# Reading a minibinder's interface with fructokinase

The target is fructokinase from Pseudomonadota.

Target sequence: MGGLTHQIERLSTGARQIVALVGPPGAGKSTMAEAIVDGLNAGSPGRAAVLAMDGYHFDDAVLRTRGRLARKGAPDTFDVGGLAAMLLRLRQNTEDEIAVPVFDRGIEVSRAGAAFIPQTAQVVLVEGNYLLLDQAPWRGLAGLFDHSAIIRVSEAELRRRLRARWQHHGLSEDAIVAKLEENDLPNARFVYANSRAADSQVDGALPLTA

Starting binder sequence: LLEQFLQAIEDLDKKRANSLAEQILAQLGLNVTFTPKDENWTPRNVLDFFEAFVAYYAMFKKKADAGIPDDDR

Modelled complex:
């Protein structure tokens, strides 16, 4: 315990680390990212921060003009260039704080300047569906991550989780089936089939009791 | 195991360090496969990986006890 903390401090050079945490909808990546960052910050305030890919959604007006609003959340509906520029800016770590967008679920809008990543953050955990996708433009992000993890969840478990989510939001059974079979599960299959190998894989059905 | 893990990191024994990290996390109930590319294996990355999942376990346990569902924005 004390030895591990001391070892980390000795090995840390002050260079910021950018870490990808990947998973399809329902895999638990946002919850896991929050838990990791909260846990790291509990021991060392300001040490870690989250950057969510969802803050880089194109606006609905843009998606509507492109005829892609019905597919909001698909790989081509994100400002990957903006995300790449932000990752480069975060990697350089020369500013007191960097303002980042946050996706507001209540109004389905990305809000610019909605959160800050402080210069003290030695770990920036970037969470998103497509961060390791081996296709342009996502492929261009590969050199910007120092480490990557992918959350593995079986399709059966994803179906159970996503069904519960949509039921909680009050969707009819027909609407739930449509969202699962026409969007969520195809996206999950796409992510797992087309992402390059991560440095680590996490079984997202866990954790169990200690 | 923790002492062995720290020693493997100091020795730059990649396979042993990775395996010990997985074993320790498995004792916490986390099934994690840790096989980083050679260019991404550094003592810092291995320690950060390990500490992150220990922190995750601690916070996940708290949220599970409170009944908070997994939310994937």
């Amino acid at each position: 315990m004390g030895g591990l903390t001391h070892q980390i401090e000795r090995l840390s050079t002050g260079a910021r680390q950018i870490v990808a945490l990947v998973g399809p909808p329902g895999a638990g990546k946002s919850t896991m990212a929050e838990a990791i960052v909260d846990g790291l910050n509990a021991g060392s305030p300001g040490r870690a921060a989250v950057l969510a890919m969802d803050g880089y959604h194109f606006d609905d007006a843009v998606l509507r003009t492109r005829g892609r609003l019905a597919r909001k959340g698909a790989p081509d509906t994100f400002d990957v260039g903006g995300l790449a520029a932000m990752l480069l800016r975060l990697r350089q770590n020369t500013e007191d704080e960097i303002a980042v967008p946050v996706f507001d679920r209540g109004i389905e809008v990305s809000r610019a300047g909605a959160a800050f990543i402080p210069q003290t953050a030695q770990v920036v955990l970037v969470e998103g569906n497509y961060l390791l996708l081996d296709q342009a433009p996502w492929r261009g992000l590969a050199g910007l991550f120092d480490h990557s993890a992918i959350i593995r969840v079986s399709e059966a478990e994803l179906r159970r989780r996503l069904r519960a989510r949509w039921q909680h939001h009050g969707l009819s059974e027909d609407a739930i089936v449509a969202k699962l079979e026409e969007n969520d599960l195809p996206n999950a299959r796409f992510v797992y089939a087309n992402s390059r190998a991560a440095d680590s894989q996490v079984d997202g059905a866990l954790p169990l009791t200690a | 195991l923790l002492e062995q893990f720290l020693q493997a990191i100091e020795d730059l024994d990649k396979k042993r360090a990775n395996s010990l990290a997985e074993q320790i996390l498995a004792q916490l109930g986390l099934n994690v496969t840790f096989t980083p590319k050679d260019e991404n294996w550094t003592p810092r990355n291995v320690l950060d990986f390990f500490e992150a999942f220990v922190a995750y376990y601690a916070m996940f346990k708290k949220k599970a006890d409170a009944g908070i569902p997994d939310d994937d924005r």

Every structure and binding outcome here comes from computation, and none has been measured.

## The loops and helix 3

In the computational model, does Leu30Tyr tighten or loosen the complex? It loosens it, so the starting design remains our baseline, the best design so far. The binder's loop residue Leu30 rests against target Pro207. A tyrosine ring may be too bulky there, but the variant cannot be placed reliably enough to tell.

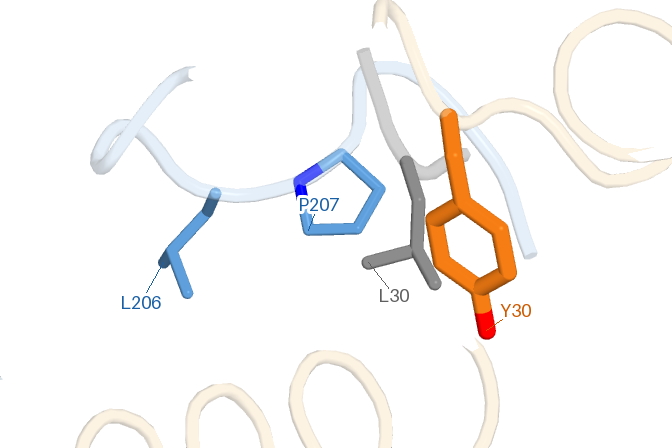
Leu30Tyr near target Leu206 and Pro207, with the old side chain gray, the new one orange and target residues blue. Here and below, any dashes link polar atoms that lie close in one sampled model; the text goes by what most predictions agree on, which may be fewer bonds.

How does Asp72Glu alter the way the binder recognises the target? Predicted recognition worsens. Asp72, in the binder's tail, hydrogen-bonds to the backbone of target Gly26 and forms a salt bridge with target Lys29. Glutamate keeps the charge, so its extra length is the likely problem, though its position is uncertain.

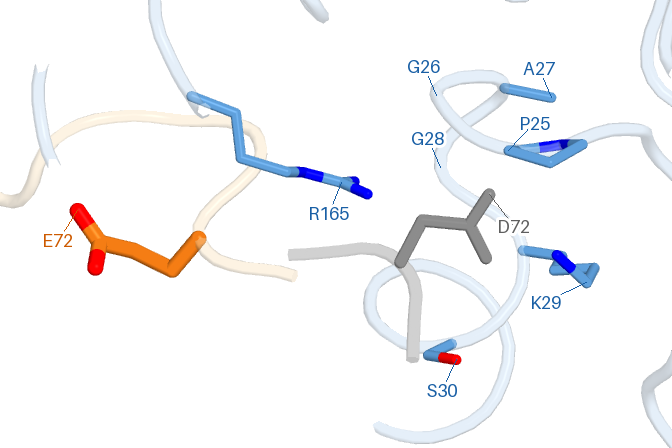
Asp72Glu laid onto the earlier design's pose, near target Gly26, Lys29 and Arg165.

What happens to binding if we go with Glu51Asn? It is predicted to weaken. Glu51, on binder helix 3, lies against target Ile8 and Leu40 and pairs with target Arg47. No dependable structure emerges, but asparagine, short, polar and a poor helix former, may not suit this partly greasy patch.

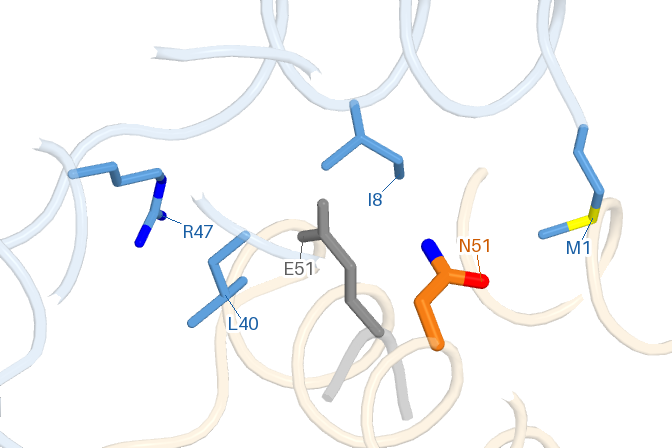
Glu51Asn beside target Ile8, Leu40 and Arg47.

Does Phe34Ser with Asp72Phe make the binder stick better? No, modelled binding is worse, and the baseline stands. Serine removes the ring that the binder's strand lays on target His147, while phenylalanine puts bulk where a small acid met the target's Gly26 loop. Either could be responsible, and the bound arrangement is unresolved.

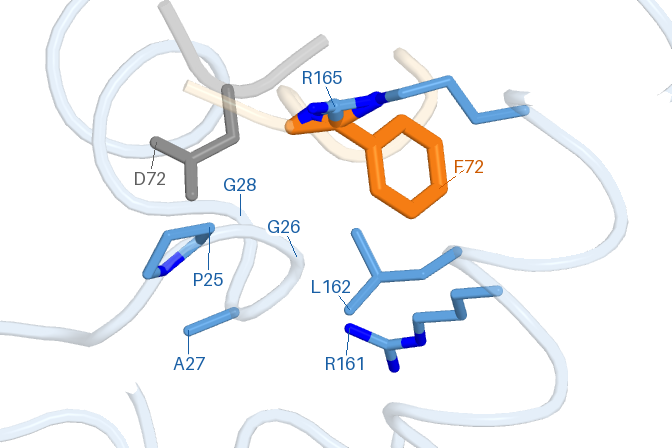
Asp72Phe beside target Gly26, Arg161 and Arg165.

Does the variant carrying Asp38Ser and Phe53Met bind more tightly or more loosely than the baseline? Far more tightly, by prediction, and it becomes the new baseline. Binder Asp38 had no lasting contact, whereas Ser38 hydrogen-bonds to target Asp199, plausibly also relieving repulsion between acids. On helix 3, flexible Met53 keeps the contact with target Val202.

The whole binder shifts, bringing its Asn40 and Asn45 against target Asp146 while its Asp72 loses the salt bridge to target Lys29. Neither mutation can claim the gain alone.

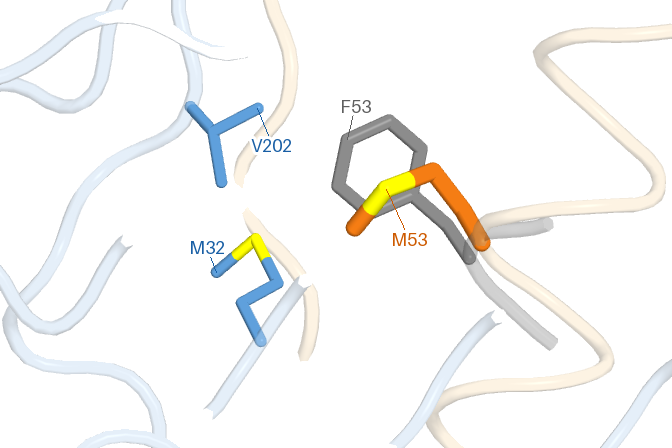
Phe53Met beside target Met32 and Val202.

In the model, do Glu51Gln and Ile68Glu tighten or loosen the complex? They loosen it greatly and are dropped. Gln51 trades the salt bridge with target Arg47 for a hydrogen bond, while binder loop position 68 has no stable partner before or after. The binder also moves, and its Asn45 leaves target Asp146. That displacement may matter more than either local change.

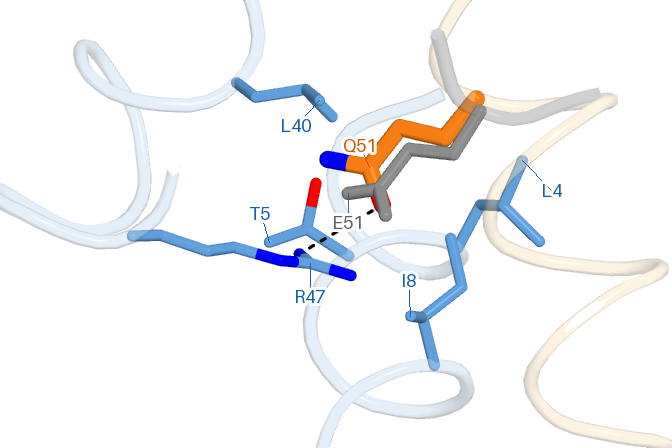
Glu51Gln among target Ile8, Leu40 and Arg47.

How do Gly29Val and Tyr56Trp alter recognition? It is predicted to become much worse, with no trustworthy placement of the binder. Tyr56 on helix 3 fits against target Met32, Ala35 and Ile36, where tryptophan may be too large. Binder Gly29 only grazes target Pro207, but its loop may need glycine's flexibility.

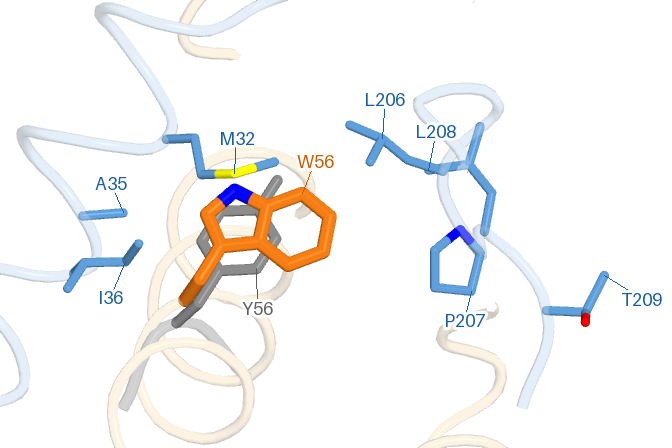
Tyr56Trp beside target Met32, Ala35 and Ile36.

## Around the target's acidic side chains

What happens with Glu10Lys and Asn45Thr? Computed binding is roughly unchanged, so neither is kept. Position 10 on binder helix 1 hardly engages the target with either charge. On helix 3, Thr45 still touches target Asp146 but loses asparagine's hydrogen bond to its backbone. That bond may be dispensable, or offset by binder Phe49 reaching target Val202.

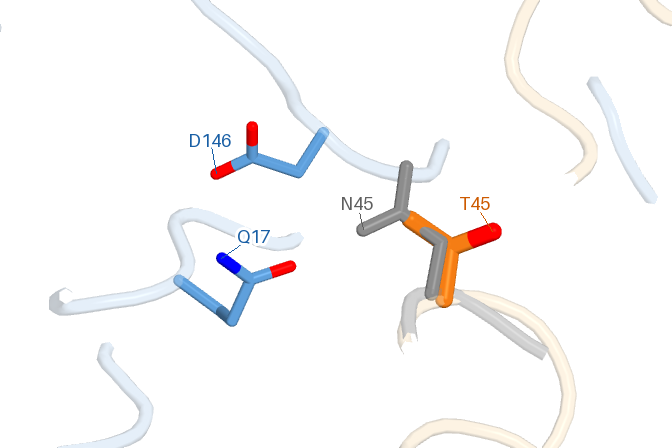
Asn45Thr beside target Gln17 and Asp146.

Does Thr35Asn help the binder stick? Yes, predicted binding improves, and Asn35 joins the baseline. Sitting just past the binder's strand, it preserves the backbone pairing with target Asp199 and the hydrogen bond to the backbone of target Ala198.

The new contacts appear elsewhere: binder Ser38 settles against target Asp199, and binder Leu30 and Phe60 meet target Pro207 and Leu206, respectively. Asparagine may therefore help by seating the binder better overall.

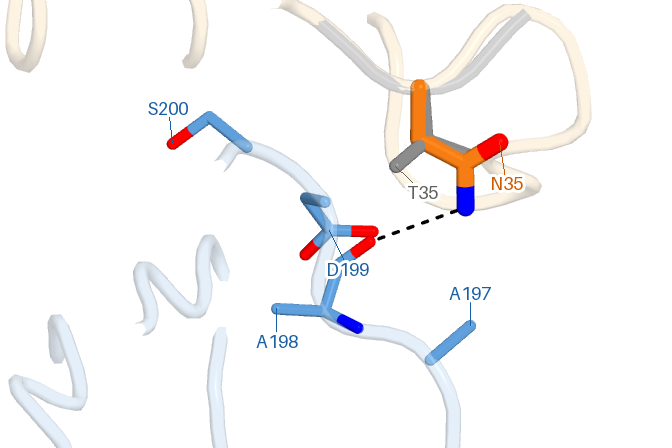
Thr35Asn along target Ala197, Ala198, Asp199 and Ser200.

With Met59Ala and Lys63Arg, is binding tighter or looser than the baseline's? Neither, according to the prediction, and the baseline stays. On helix 3, the smaller Ala59 keeps target Ala35 but no longer reaches target Asp38 or Gly39. Arg63 moves the salt bridge from target Glu34 to target Asp38. This end of the helix seems tolerant.

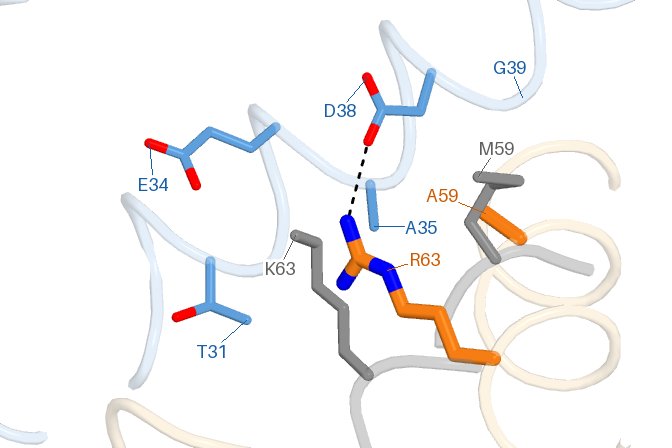
Met59Ala and Lys63Arg facing target Glu34, Ala35, Asp38 and Gly39.

Do Asn35Thr and Asn40Leu tighten or loosen the modelled complex? They loosen it sharply, leaving no reliable structure, and both asparagines stay. The first mutation undoes an earlier gain. The second puts a greasy side chain where the binder's loop hydrogen-bonded to target Asp199. The size of the loss suggests that Asn40 matters too, though this step does not isolate it.

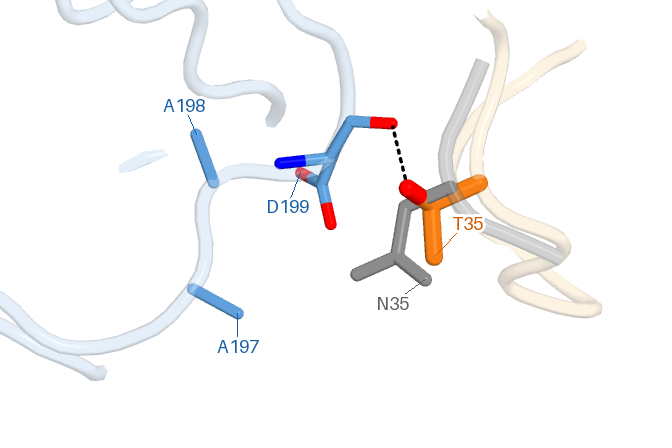
Asn35Thr beside target Ala197, Ala198 and Asp199.

## Helix 3 and the tail

How do Asp48Thr and Phe60Arg affect recognition? It improves in the model, and both helix 3 mutations enter the baseline. Asp48 only skimmed the target, whereas Thr48 hydrogen-bonds to target Gln17 and nestles against target Val123, a setting suited to a hydroxyl paired with a methyl group.

Arg60 exchanges phenylalanine's packing along target Leu206 to Leu208 for a hydrogen bond to the backbone of target Pro207. Binder Arg44 also gains contacts with target Ser12 and Gly14. How the credit divides is unknown.

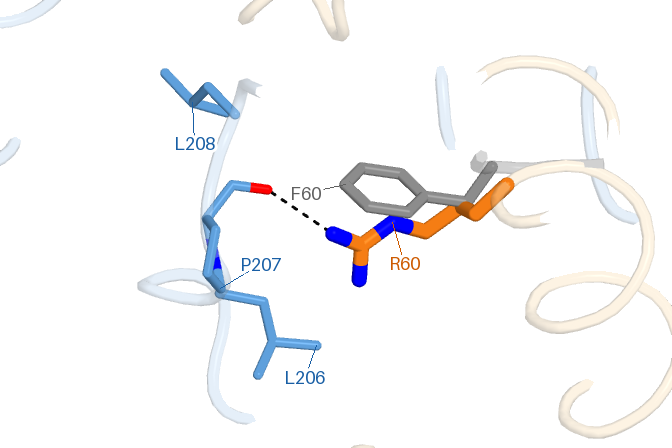
Phe60Arg beside target Leu206, Pro207 and Leu208.

What if we go with Asp72Asn and Arg73Lys? Expected binding stays about level, and neither is adopted. The tail gives up its salt bridges to target Arg165 and Glu34, but Lys73 retains the backbone hydrogen bonds to target Lys29, Ser30 and Thr31. Alongside the glutamate and phenylalanine variants, this suggests that size matters more than charge at binder position 72.

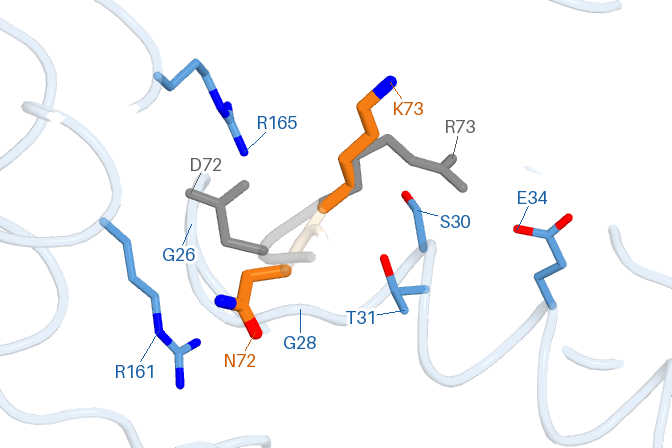
Asp72Asn and Arg73Lys near target Thr31, Glu34, Arg161 and Arg165.

Do Arg44Ile and Tyr56Phe make the binder hold on better? No, predicted binding stays roughly where it was, and the baseline is kept. Ile44 loses arginine's hydrogen bonds to the target backbone at Ser12 and Ala15 but meets target Ile8. Phe56 adds target Ile36 and Leu208 to its neighbours. Extra nonpolar packing may balance the lost polar bonds.

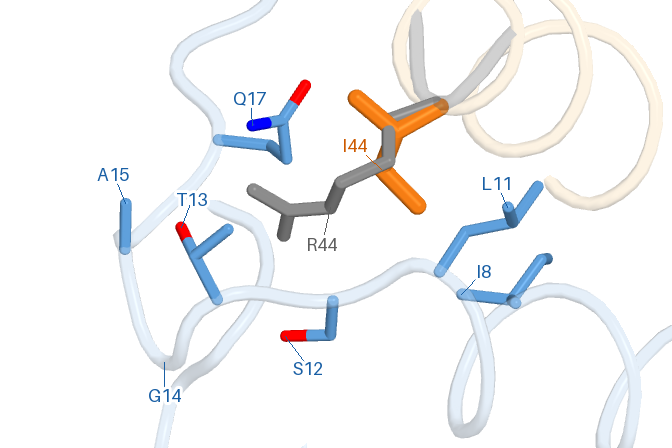
Arg44Ile near target Ile8, Ser12, Ala15 and Gln17.

Does the Asp70Glu variant bind more tightly or more loosely? It is computed to bind about as well, so aspartate stays. Asp70 in the binder's tail touches target Leu208, while glutamate finds no persistent partner. That contact apparently contributes little.

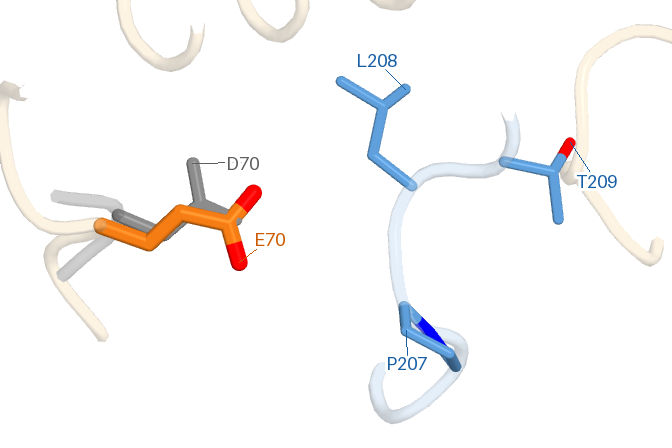
Asp70Glu near target Pro207, Leu208 and Thr209.

In the model, does Glu51Leu tighten or loosen the complex? Neither to any clear degree, and Glu51 remains. Leucine keeps the contact with target Ile8, losing the salt bridge to target Arg47 but also a close approach to negatively charged target Glu9. Binder helix 1 gains packing as well. The salt bridge thus looks optional on this baseline, and leucine may offer a greasy surface that the amides lacked.

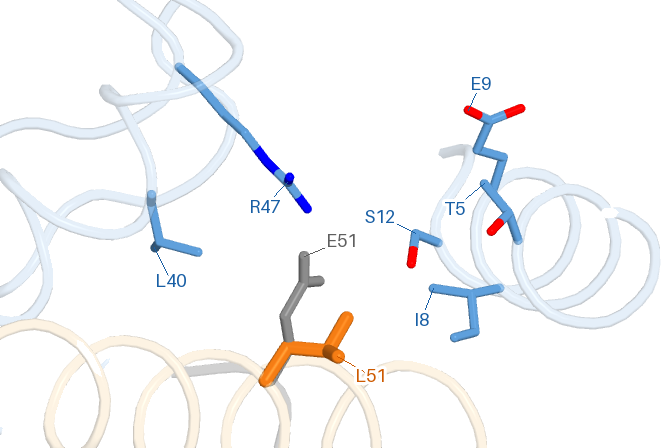
Glu51Leu among target Ile8, Glu9, Leu40 and Arg47.

## The whole interface

The best design carries Thr35Asn, Asp38Ser, Asp48Thr, Phe53Met and Phe60Arg. It is predicted to bind far better than the start, with a confidently modelled interface.

Final binder sequence: LLEQFLQAIEDLDKKRANSLAEQILAQLGLNVTFNPKSENWTPRNVLTFFEAMVAYYAMRKKKADAGIPDDDR

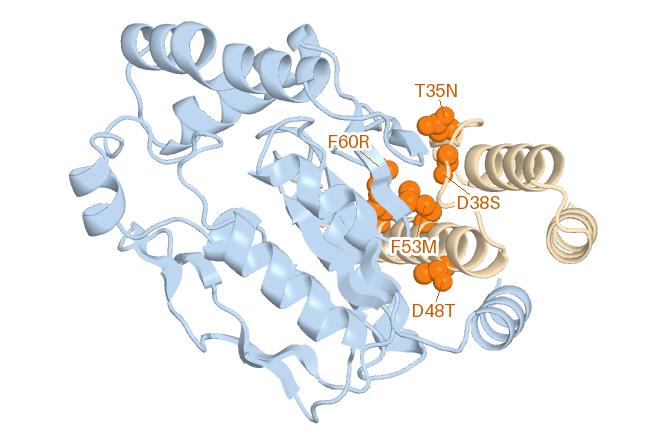
The final complex, with the target pale blue, the binder pale orange and side chains that differ from the start as orange spheres.

The predictions favor a binder whose backbone at positions 31, 33 and 35 pairs with target Asp203, Gln201 and Asp199. Around target Asp199, they favor small, neutral, polar side chains: Asn35, Ser38 and Asn40. Of these, only Asn35 has been tested alone.

Along binder helix 3, the favored design sets Leu47 and Phe50 against target Ile8, flexible Met53 against target Val202, and a tyrosine-sized ring at 56 against target Met32. Thr48 and Arg60, favored as a pair, supply hydrogen bonds. Binder positions 45, 59, 63 and 70 appear more forgiving.

On the binder, the predictions argue against tyrosine at 30, asparagine at 51 and side chains longer than aspartate or asparagine at 72. Val29, Ser34, Leu40, Gln51, Trp56 and Glu68 also deserve caution, although each fares poorly only in company with another mutation.